Researcher: The target is an HU family DNA-binding protein from Blautia: MQQDVIKFCCEATGQDGETVSSVANALLSYLCNEFEKGHSVDFGQDFGVFLVKRREQILPPGSPRTPKAPKYVVIFKAGSNLKRRLKKGVQDGTLL

The starting design is a 64-residue minibinder: MSNKEKLKNILAGFLSDLLALYKYAAKNGSEEEVEKAFDEMTQEYSDMMSELLNKIMAGEDEDS

Predicted starting complex, target first:
């Protein structure tokens, strides 16, 4: 976990770095576990959604092989409020 | 490092790069440049996450 993210969370919550780092790593583990189940994870319009899609592989005609395992795609789609905040940051020159 | 650990690191890196982009936007960027950079960053991270998830689902759990 990047130190700037941990520092921000420590300042925002008043918790020590060990506690914040432990919670952040648990959240990242939760995301990975949901992706392994083929589940999307939606954090709402203030951030976005991690979409997980399963793609069947279609073999070319005449292929001597059995179908391969399905392919997975993870797509982050930004929430509308996240994009708006980025544009407002440019206009205001302020970030919070 | 395992592929699962790499996926966690990619997710952590995405959050950190979002913060860096937001700071850049406040100082130097036009709205058009910031939106383009954000879309490119999002696509790059989506591609990396997809690659790692496919390795994990295929049972590849080793450094690469």
């Amino acid at each position: 976990m990047q130190q700037d993210v941990i520092k921000f969370c420590c300042e925002a919550t008043g918790q020590d770095g060990e506690t914040v780092s432990s919670v952040a790593n648990a959240l990242l583990s939760y995301l990975c576990n949901e992706f392994e189940k083929g589940h999307s994870v939606d954090f709402g319009q203030d951030f976005g959604v991690f979409l997980v899609k399963r793609r069947e592989q279609i073999l070319p005609p005449g292929s001597p092989r059995t179908p391969k395992a399905p392919k997975y795609v993870v797509i982050f789609k930004a929430g509308s409020n996240l994009k708006r905040r980025l544009k407002k940051g440019v206009q205001d020159g302020t970030l919070l | 490092m395992s592929n699962k650990e790499k996926l966690k690191n990619i997710l952590a890196g995405f959050l950190s790069d979002l913060l860096a982009l937001y700071k850049y936007a406040a100082k130097n960027g036009s709205e058009e440049e910031v939106e383009k950079a954000f879309d490119e960053m999002t696509q790059e991270y989506s591609d990396m996450m997809s690659e790692l998830l496919n390795k994990i689902m295929a049972g590849e759990d080793e450094d690469s």

How does it sit?

Modeller: Every structure and outcome here is a prediction, with no binding measurements behind it. Two binder helices meet the target. On helix 1, L7, L11, F14 and L15 cover target L31, C32, F35, F47 and F50. Helix 2 follows the target strand from K71 to F76, hydrogen-bonding to its backbone, and places binder L53 and M57 against target E36 and Y72.

Researcher: On helix 1, A26 grazes target G89, G93 and T94; on helix 2, S46 hydrogen-bonds to the target's F76 backbone. Say whether A26K with S46T raises binding.

Modeller: It is predicted to, and this becomes the working design. T46 trades the hydrogen bond for packing against target V74 and I75, while K26 only brushes target G89 and D92. Threonine's extra methyl may suit the hydrophobic strand, though neither mutation is isolated.

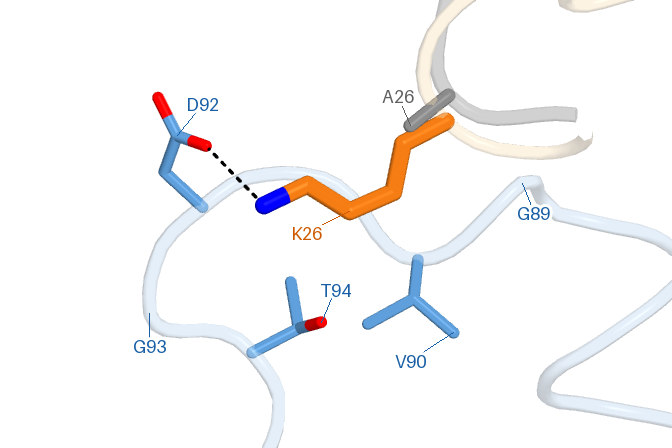
A26K near target G89, D92 and G93, with the old side chain gray, the new one orange and target residues blue. Dashes in these pictures mark polar contacts in a single prediction; the text follows the consensus of the predictions, so the two can differ.

Researcher: On helix 2, L53 rests against target F35 and Y72, and I56 against target E36. Would the L53K, I56Y variant bind less well than the working design?

Modeller: Yes, far less well in the prediction, so it is dropped. K53 keeps both aromatic neighbours and hydrogen-bonds to the target backbone, and Y56 bonds to target E36. Those bonds may not repay the cost of partly burying a charge.

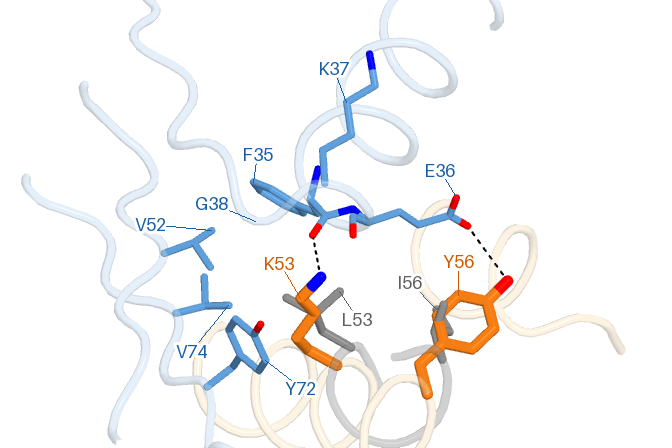
L53K and I56Y beside target F35, E36 and Y72.

Researcher: Helix 1's L11 touches target L31, F35 and F50; helix 2's E35 currently has no stable partner. I'm worried L11Q with E35R might wreck binding. Should I be?

Modeller: No, predicted binding barely moves, and the working design stays. Q11 keeps only target L31, and R35 finds no lasting contact. Position 11 apparently tolerates some polarity here.

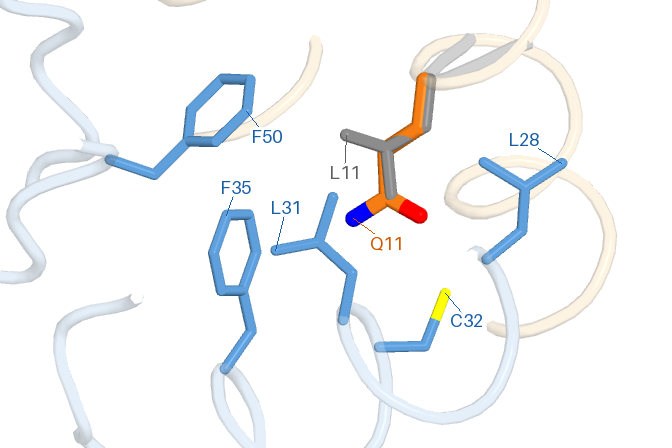
L11Q among target L31, F35 and F50.

Researcher: On helix 1, K4 forms a salt bridge with target E36, and Y22 skims target L86 and L95. How would you characterise the impact of K4R with Y22L on the bound state?

Modeller: It is predicted to be stabilised, and both carry forward. R4 preserves the bridge, while L22 settles against target L82, R85 and L86. Leucine may fit that helix better than a bulky ring, although arginine could also contribute.

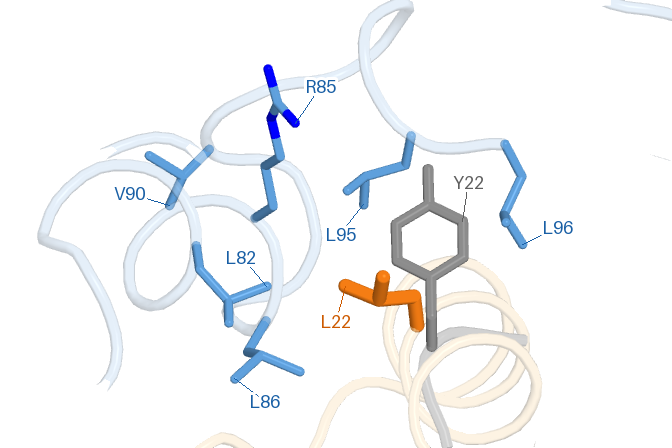
Y22L facing target L82, R85 and L86.

Researcher: On helix 1, K8 and S16 hydrogen-bond to target S29 and D4 respectively, and L19 meets target V5 and F8. Binder L53 touches target F35, E36 and Y72. Say whether combining K8V, S16Q, L19M and L53Y raises binding.

Modeller: It doesn't; predicted binding falls sharply, so none is kept. Both hydrogen bonds vanish, and the three helix 1 replacements make only glancing contact. Y53 reaches target V52, but binder I56 and M57 lose target E36. Looser packing on both helices may be responsible.

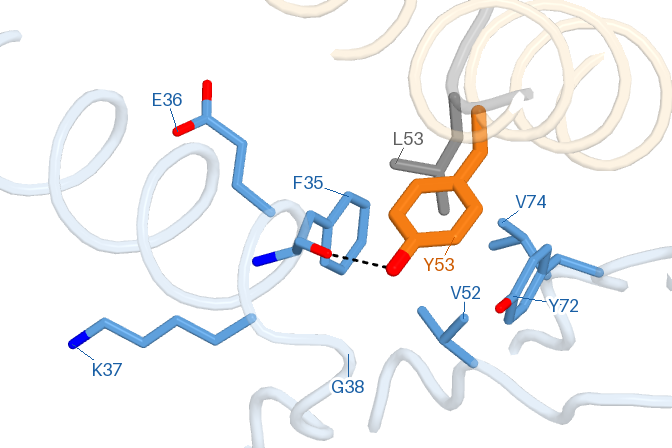
L53Y near target F35, E36, V52 and Y72.

Researcher: Binder L11 lies against target L31, F35 and F50, while K26 has no regular partner. Would the L11F, K26F variant bind less well?

Modeller: Yes, it is expected to, and it is set aside. F11 adds target C32, and F26 meets target G89 and G93. However, binder S16 loses its bond to target D4, and L19 leaves target F8. The added bulk may shift helix 1.

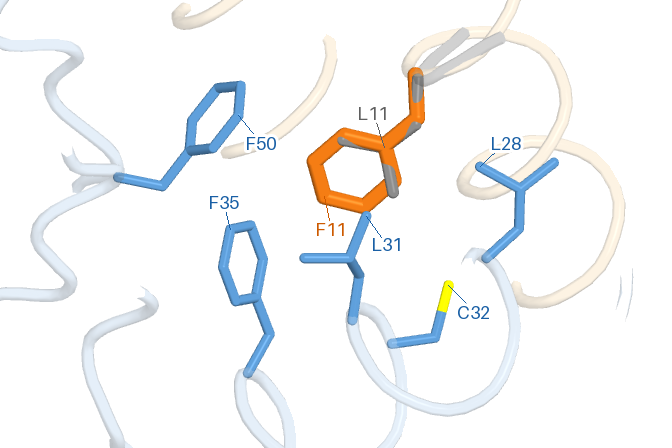
L11F among target L31, C32, F35 and F50.

Researcher: Binder L11 has those same three partners, and M57 covers target E36 and Y72. Should I worry that L11T with M57P might wreck binding?

Modeller: Yes, binding is predicted to worsen greatly, so neither stays. T11 touches target L28 and L31, while P57 loses hold of the target. Proline lacks methionine's reach and a backbone NH, so it may also fray the end of helix 2.

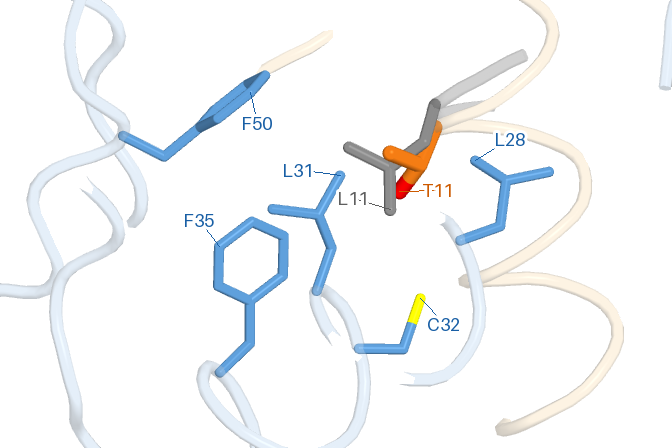
L11T beside target L28, L31 and F35.

Researcher: Binder L7 touches target C32, K8 meets target L28, S29 and C32, and L15 meets target F47. N28, in the binder's loop, has no steady partner. How do L7M, K8M, L15F and N28F together affect the bound state?

Modeller: The modelled bound state is stabilised, and all four join the working design. M7 adds target F35, M8 replaces the hydrogen bond to target S29 with packing, and F15 adds target M1, L28 and L31. F28 stays unengaged. Fuller coverage of this hydrophobic patch plausibly helps, but no single mutation can take the credit.

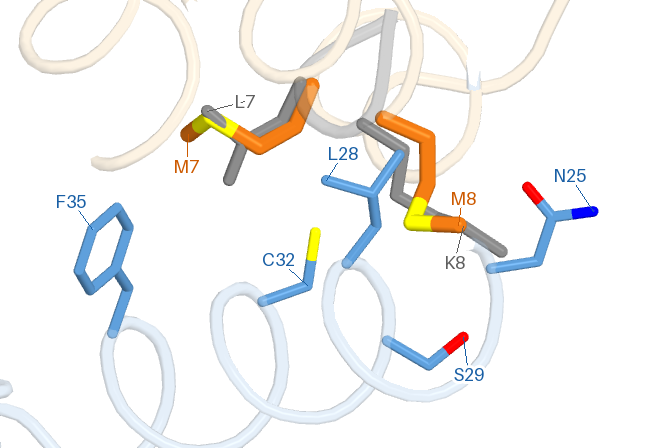
K8M and L7M near target L28, S29, C32 and F35.

Researcher: Binder M7 now sits on target C32 and F35, and L53 on target F35, E36 and Y72. Say whether M7S with L53G raises binding.

Modeller: It doesn't; computed binding drops steeply, and the variant is discarded. S7 merely grazes target C32, and G53 target Y72. Both mutations strip nonpolar surface from around target F35, a likely cost, and glycine may also loosen the helix.

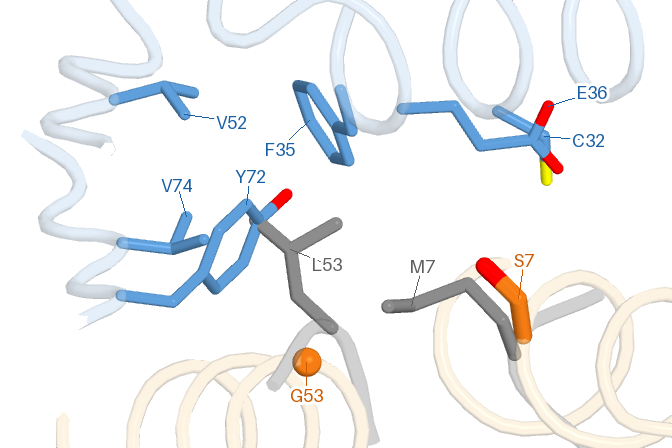
L53G and M7S around target C32, F35 and Y72.

Researcher: Late in helix 1, L22 contacts target L82 and L86, and A25 contacts target G89 and V90. Would the L22V, A25L variant bind less well?

Modeller: Yes, according to the prediction, so the working design stands. V22 hardly reaches target L86, while L25 meets target L86 and G89, and binder L21 loses its contact with that leucine. Extra bulk at 25 apparently cannot replace reach at 22.

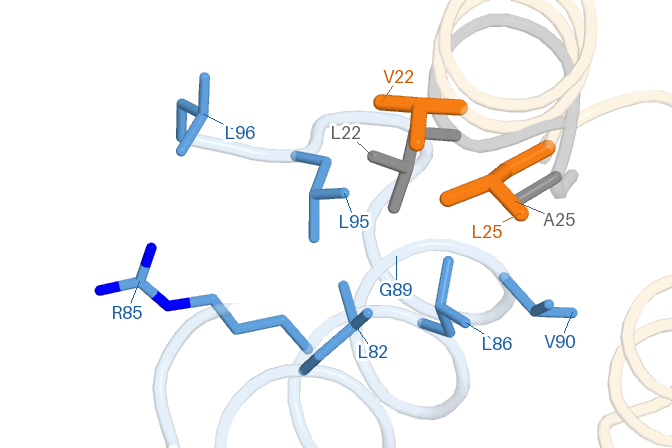
A25L and L22V beside target L82, L86, G89 and V90.

Researcher: Binder L11 now rests on target L31 alone, and E35 forms a salt bridge with target K87. I'm worried L11A with E35W might wreck binding. Should I be?

Modeller: Yes, predicted binding weakens, and neither is kept. A11 only brushes target L28 and L31, and W35 gives up the bridge to lie against target K83 and L86. Either thinner packing or the missing charge pair could explain it.

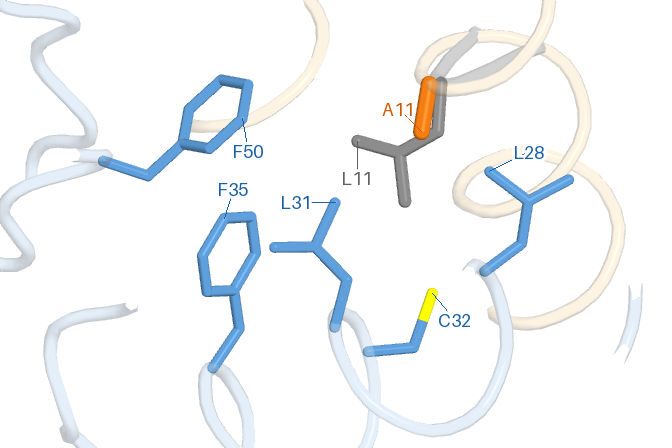
L11A near target L28, L31 and F35.

Researcher: On helix 1, M8 touches target L28, S29 and C32; F15 touches target M1, L28, L31 and F47; L18 meets target F47; and L21 meets target L86. What do M8I, F15L, L18N and L21Y do to the bound state?

Modeller: Its predicted stability is about unaltered, and they aren't adopted. I8 keeps only target L28, L15 and N18 meet target F47, and Y21 skims target L86. Binder L11 and F14 pick up target F50 and F47 respectively, which may compensate.

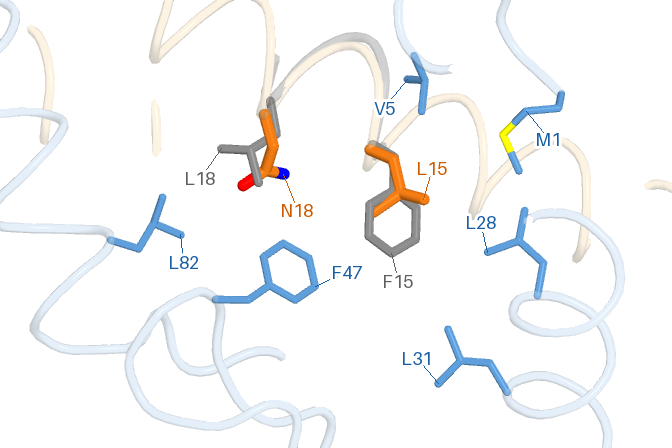
F15L and L18N around target M1, L28, L31 and F47.

Researcher: Binder M8 has those same partners, and L19 nestles against target V5, F8 and L96. Say whether M8I with L19R raises binding.

Modeller: It doesn't; it lowers predicted binding, so both are dropped. I8 again holds only target L28, and R19 just grazes target D4 and V5. Since M8I also appears in the previous, neutral variant, suspicion falls on putting a charge at a hydrophobic site, though that isn't proof.

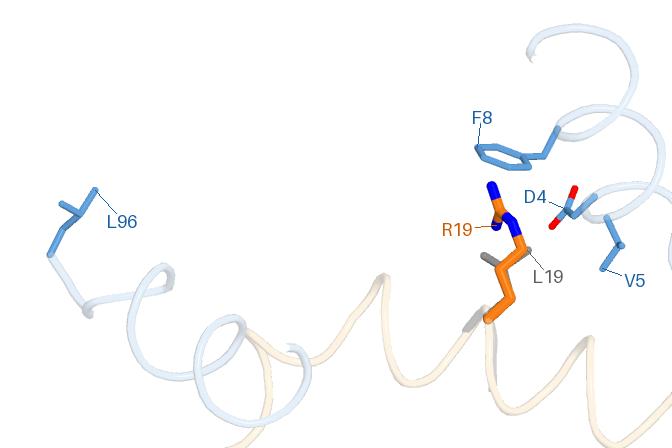
L19R near target D4, V5, F8 and L96.

Researcher: Binder M8 spans target L28, S29 and C32, L11 meets target L31, F14 meets target F50 and F76, and K26 now touches target G93. Would a variant with M8Q, L11V, F14L and K26R bind less well?

Modeller: Yes, its modelled binding is weaker, and it goes no further. Q8 hydrogen-bonds to target S29 and V11 touches target L28 and L31, but L14 loses target F76 and R26 makes only light contact. Reduced hydrophobic coverage may outweigh the new bond.

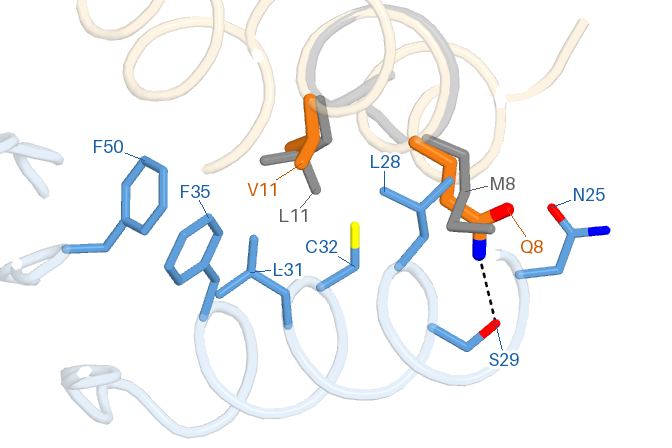
M8Q and L11V beside target L28, S29, L31 and C32.

Researcher: Binder E35 pairs with target K87, and L53 lies against target F35, E36 and Y72. Should I worry about E35R with L53M?

Modeller: Yes, binding is expected to worsen, so neither carries forward. R35 loses the salt bridge and barely reaches target K83; M53 swaps target E36 for V52. Arginine seems ill suited to nearby lysines, and its earlier neutral outing had no bridge to lose. Methionine may contribute too.

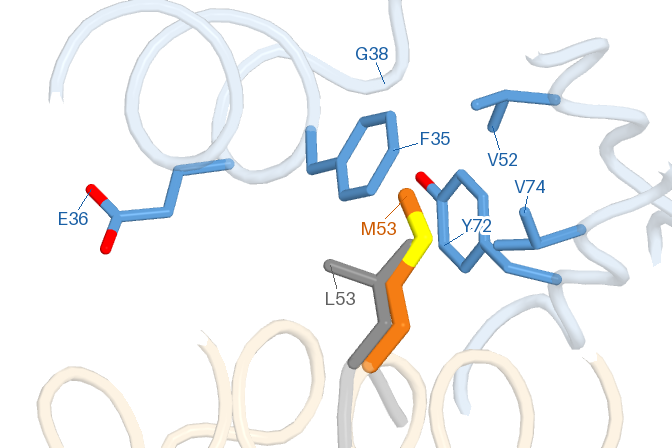
L53M among target F35, E36, V52 and Y72.

Researcher: Binder K26 touches target G93, and T46 lies along target V74, I75 and F76. How would you characterise the impact of K26F with T46Q?

Modeller: The computed bound state is destabilised, and the working design stays. F26 retains target G93, while Q46 keeps target V74 and I75 and bonds to the F76 backbone. As in the other K26F variant, helix 1 loses contacts with target D4 and F8, but the local contacts don't explain the decline.

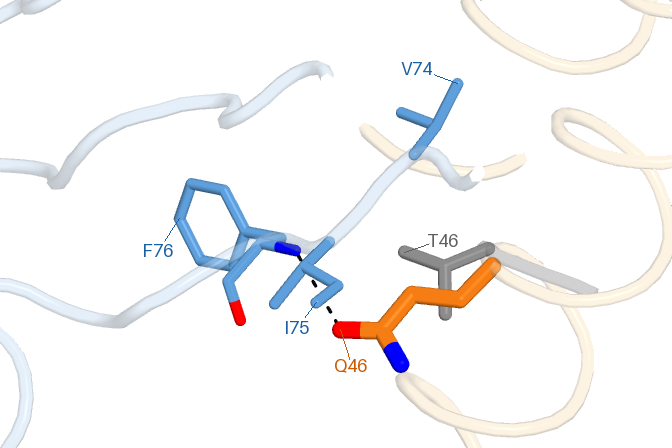
T46Q along target V74, I75 and F76.

Researcher: At opposite ends of helix 2, E31 touches target K87 and hydrogen-bonds to target Q91, while M57 covers target E36 and Y72. Say whether E31D with M57N raises binding.

Modeller: It doesn't; predicted binding is far lower, and the variant is rejected. D31 keeps only target K87, and N57 only target Y72. Both side chains are shorter, so lost reach is a plausible cause.

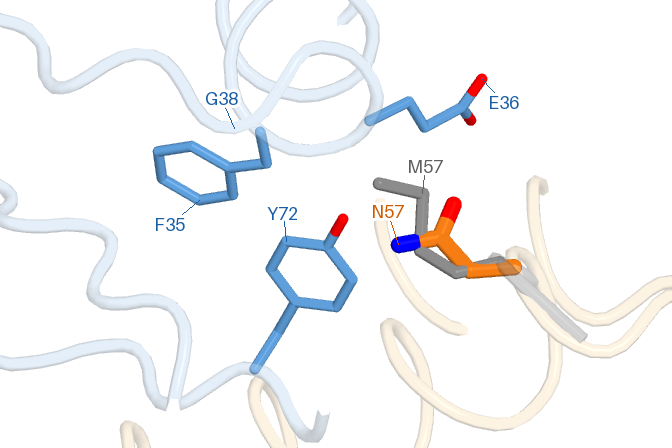
M57N near target E36 and Y72.

Researcher: Helix 1's Y24 has no lasting target contact, and helix 2's S50 hydrogen-bonds to the target's V74 backbone. Would the Y24N, S50T variant bind less well?

Modeller: No, it is predicted to bind better, and it becomes the working design. T50 keeps the bond and adds packing against target V73, while N24 remains unengaged. The added methyl may help, though an indirect effect of Y24N is possible.

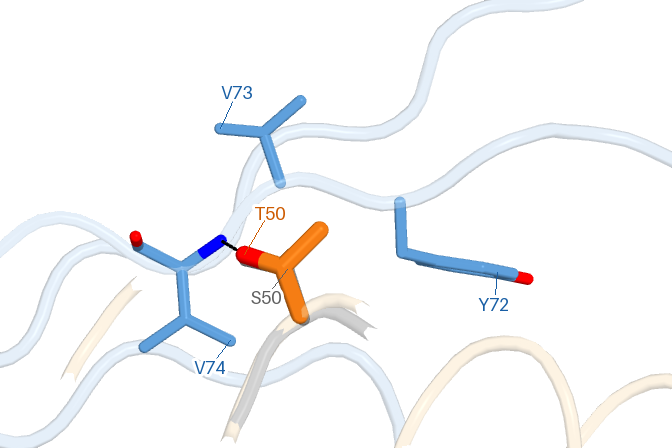
S50T beside target Y72, V73 and V74.

Researcher: On helix 2, T42 rests on target F76, and T50 engages target V73 and V74. I'm worried T42V with T50S might wreck binding. Should I be?

Modeller: No, it seems to leave predicted binding alone, and both threonines stay. V42 still meets target F76; S50 keeps the backbone bond but loses target V73. Unless valine compensates, that methyl contact matters little, which cautions against crediting the previous gain to S50T alone.

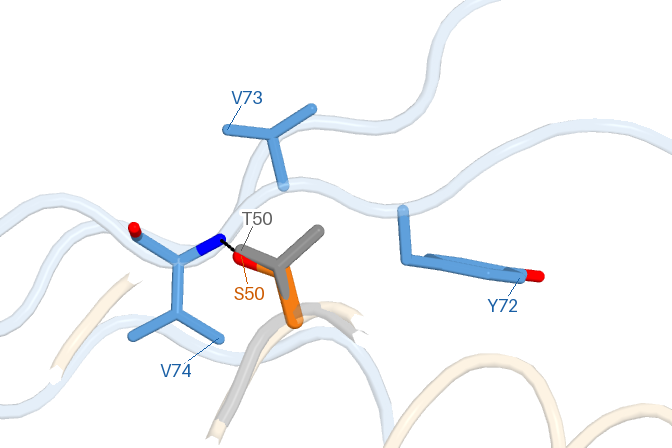
T50S beside target Y72, V73 and V74.

Researcher: Which design is best overall?

Modeller: The one carrying K4R, L7M, K8M, L15F, Y22L, Y24N, A26K, N28F, S46T and S50T. It is predicted to bind far better than the start, with a confidently modelled interface. Its sequence is: MSNREKMMNILAGFFSDLLALLKNAKKFGSEEEVEKAFDEMTQEYTDMMTELLNKIMAGEDEDS

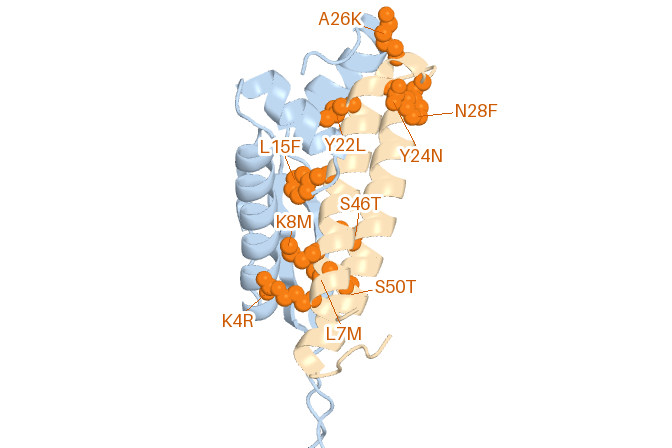
The whole final complex, with the target pale blue, the binder pale orange and side chains that differ from the start as orange spheres.

Researcher: What does this target want from a binder?

Modeller: The predictions favor broad hydrophobic coverage from helix 1: methionines at 7 and 8 and phenylalanines at 14 and 15, over target L28, C32, F35, F47 and F50, though some substitutions there are tolerated. Leucine suits position 19, against target V5 and F8, and position 22, against target L82 and L86.

On helix 2, they favor small hydroxyl-bearing residues along the target strand, with threonine at 46 and threonine or serine at 50. Binder L53 and M57 supply nonpolar bulk near target Y72, and every variant replacing either fares worse. Binder F38, M49 and N54 also carry contacts but go untested. Complementary charges complete the interface, pairing binder R4 with target E36 and binder E35 with target K87.

The predictions discourage positive charge at 19 or 53, shortened side chains at 7, 22, 53 or 57, phenylalanine at 26, and glycine or proline late in helix 2. Because the mutations come in groups, each preference is an inference, but several variants suggest that a new hydrogen bond does not make up for disturbed hydrophobic packing.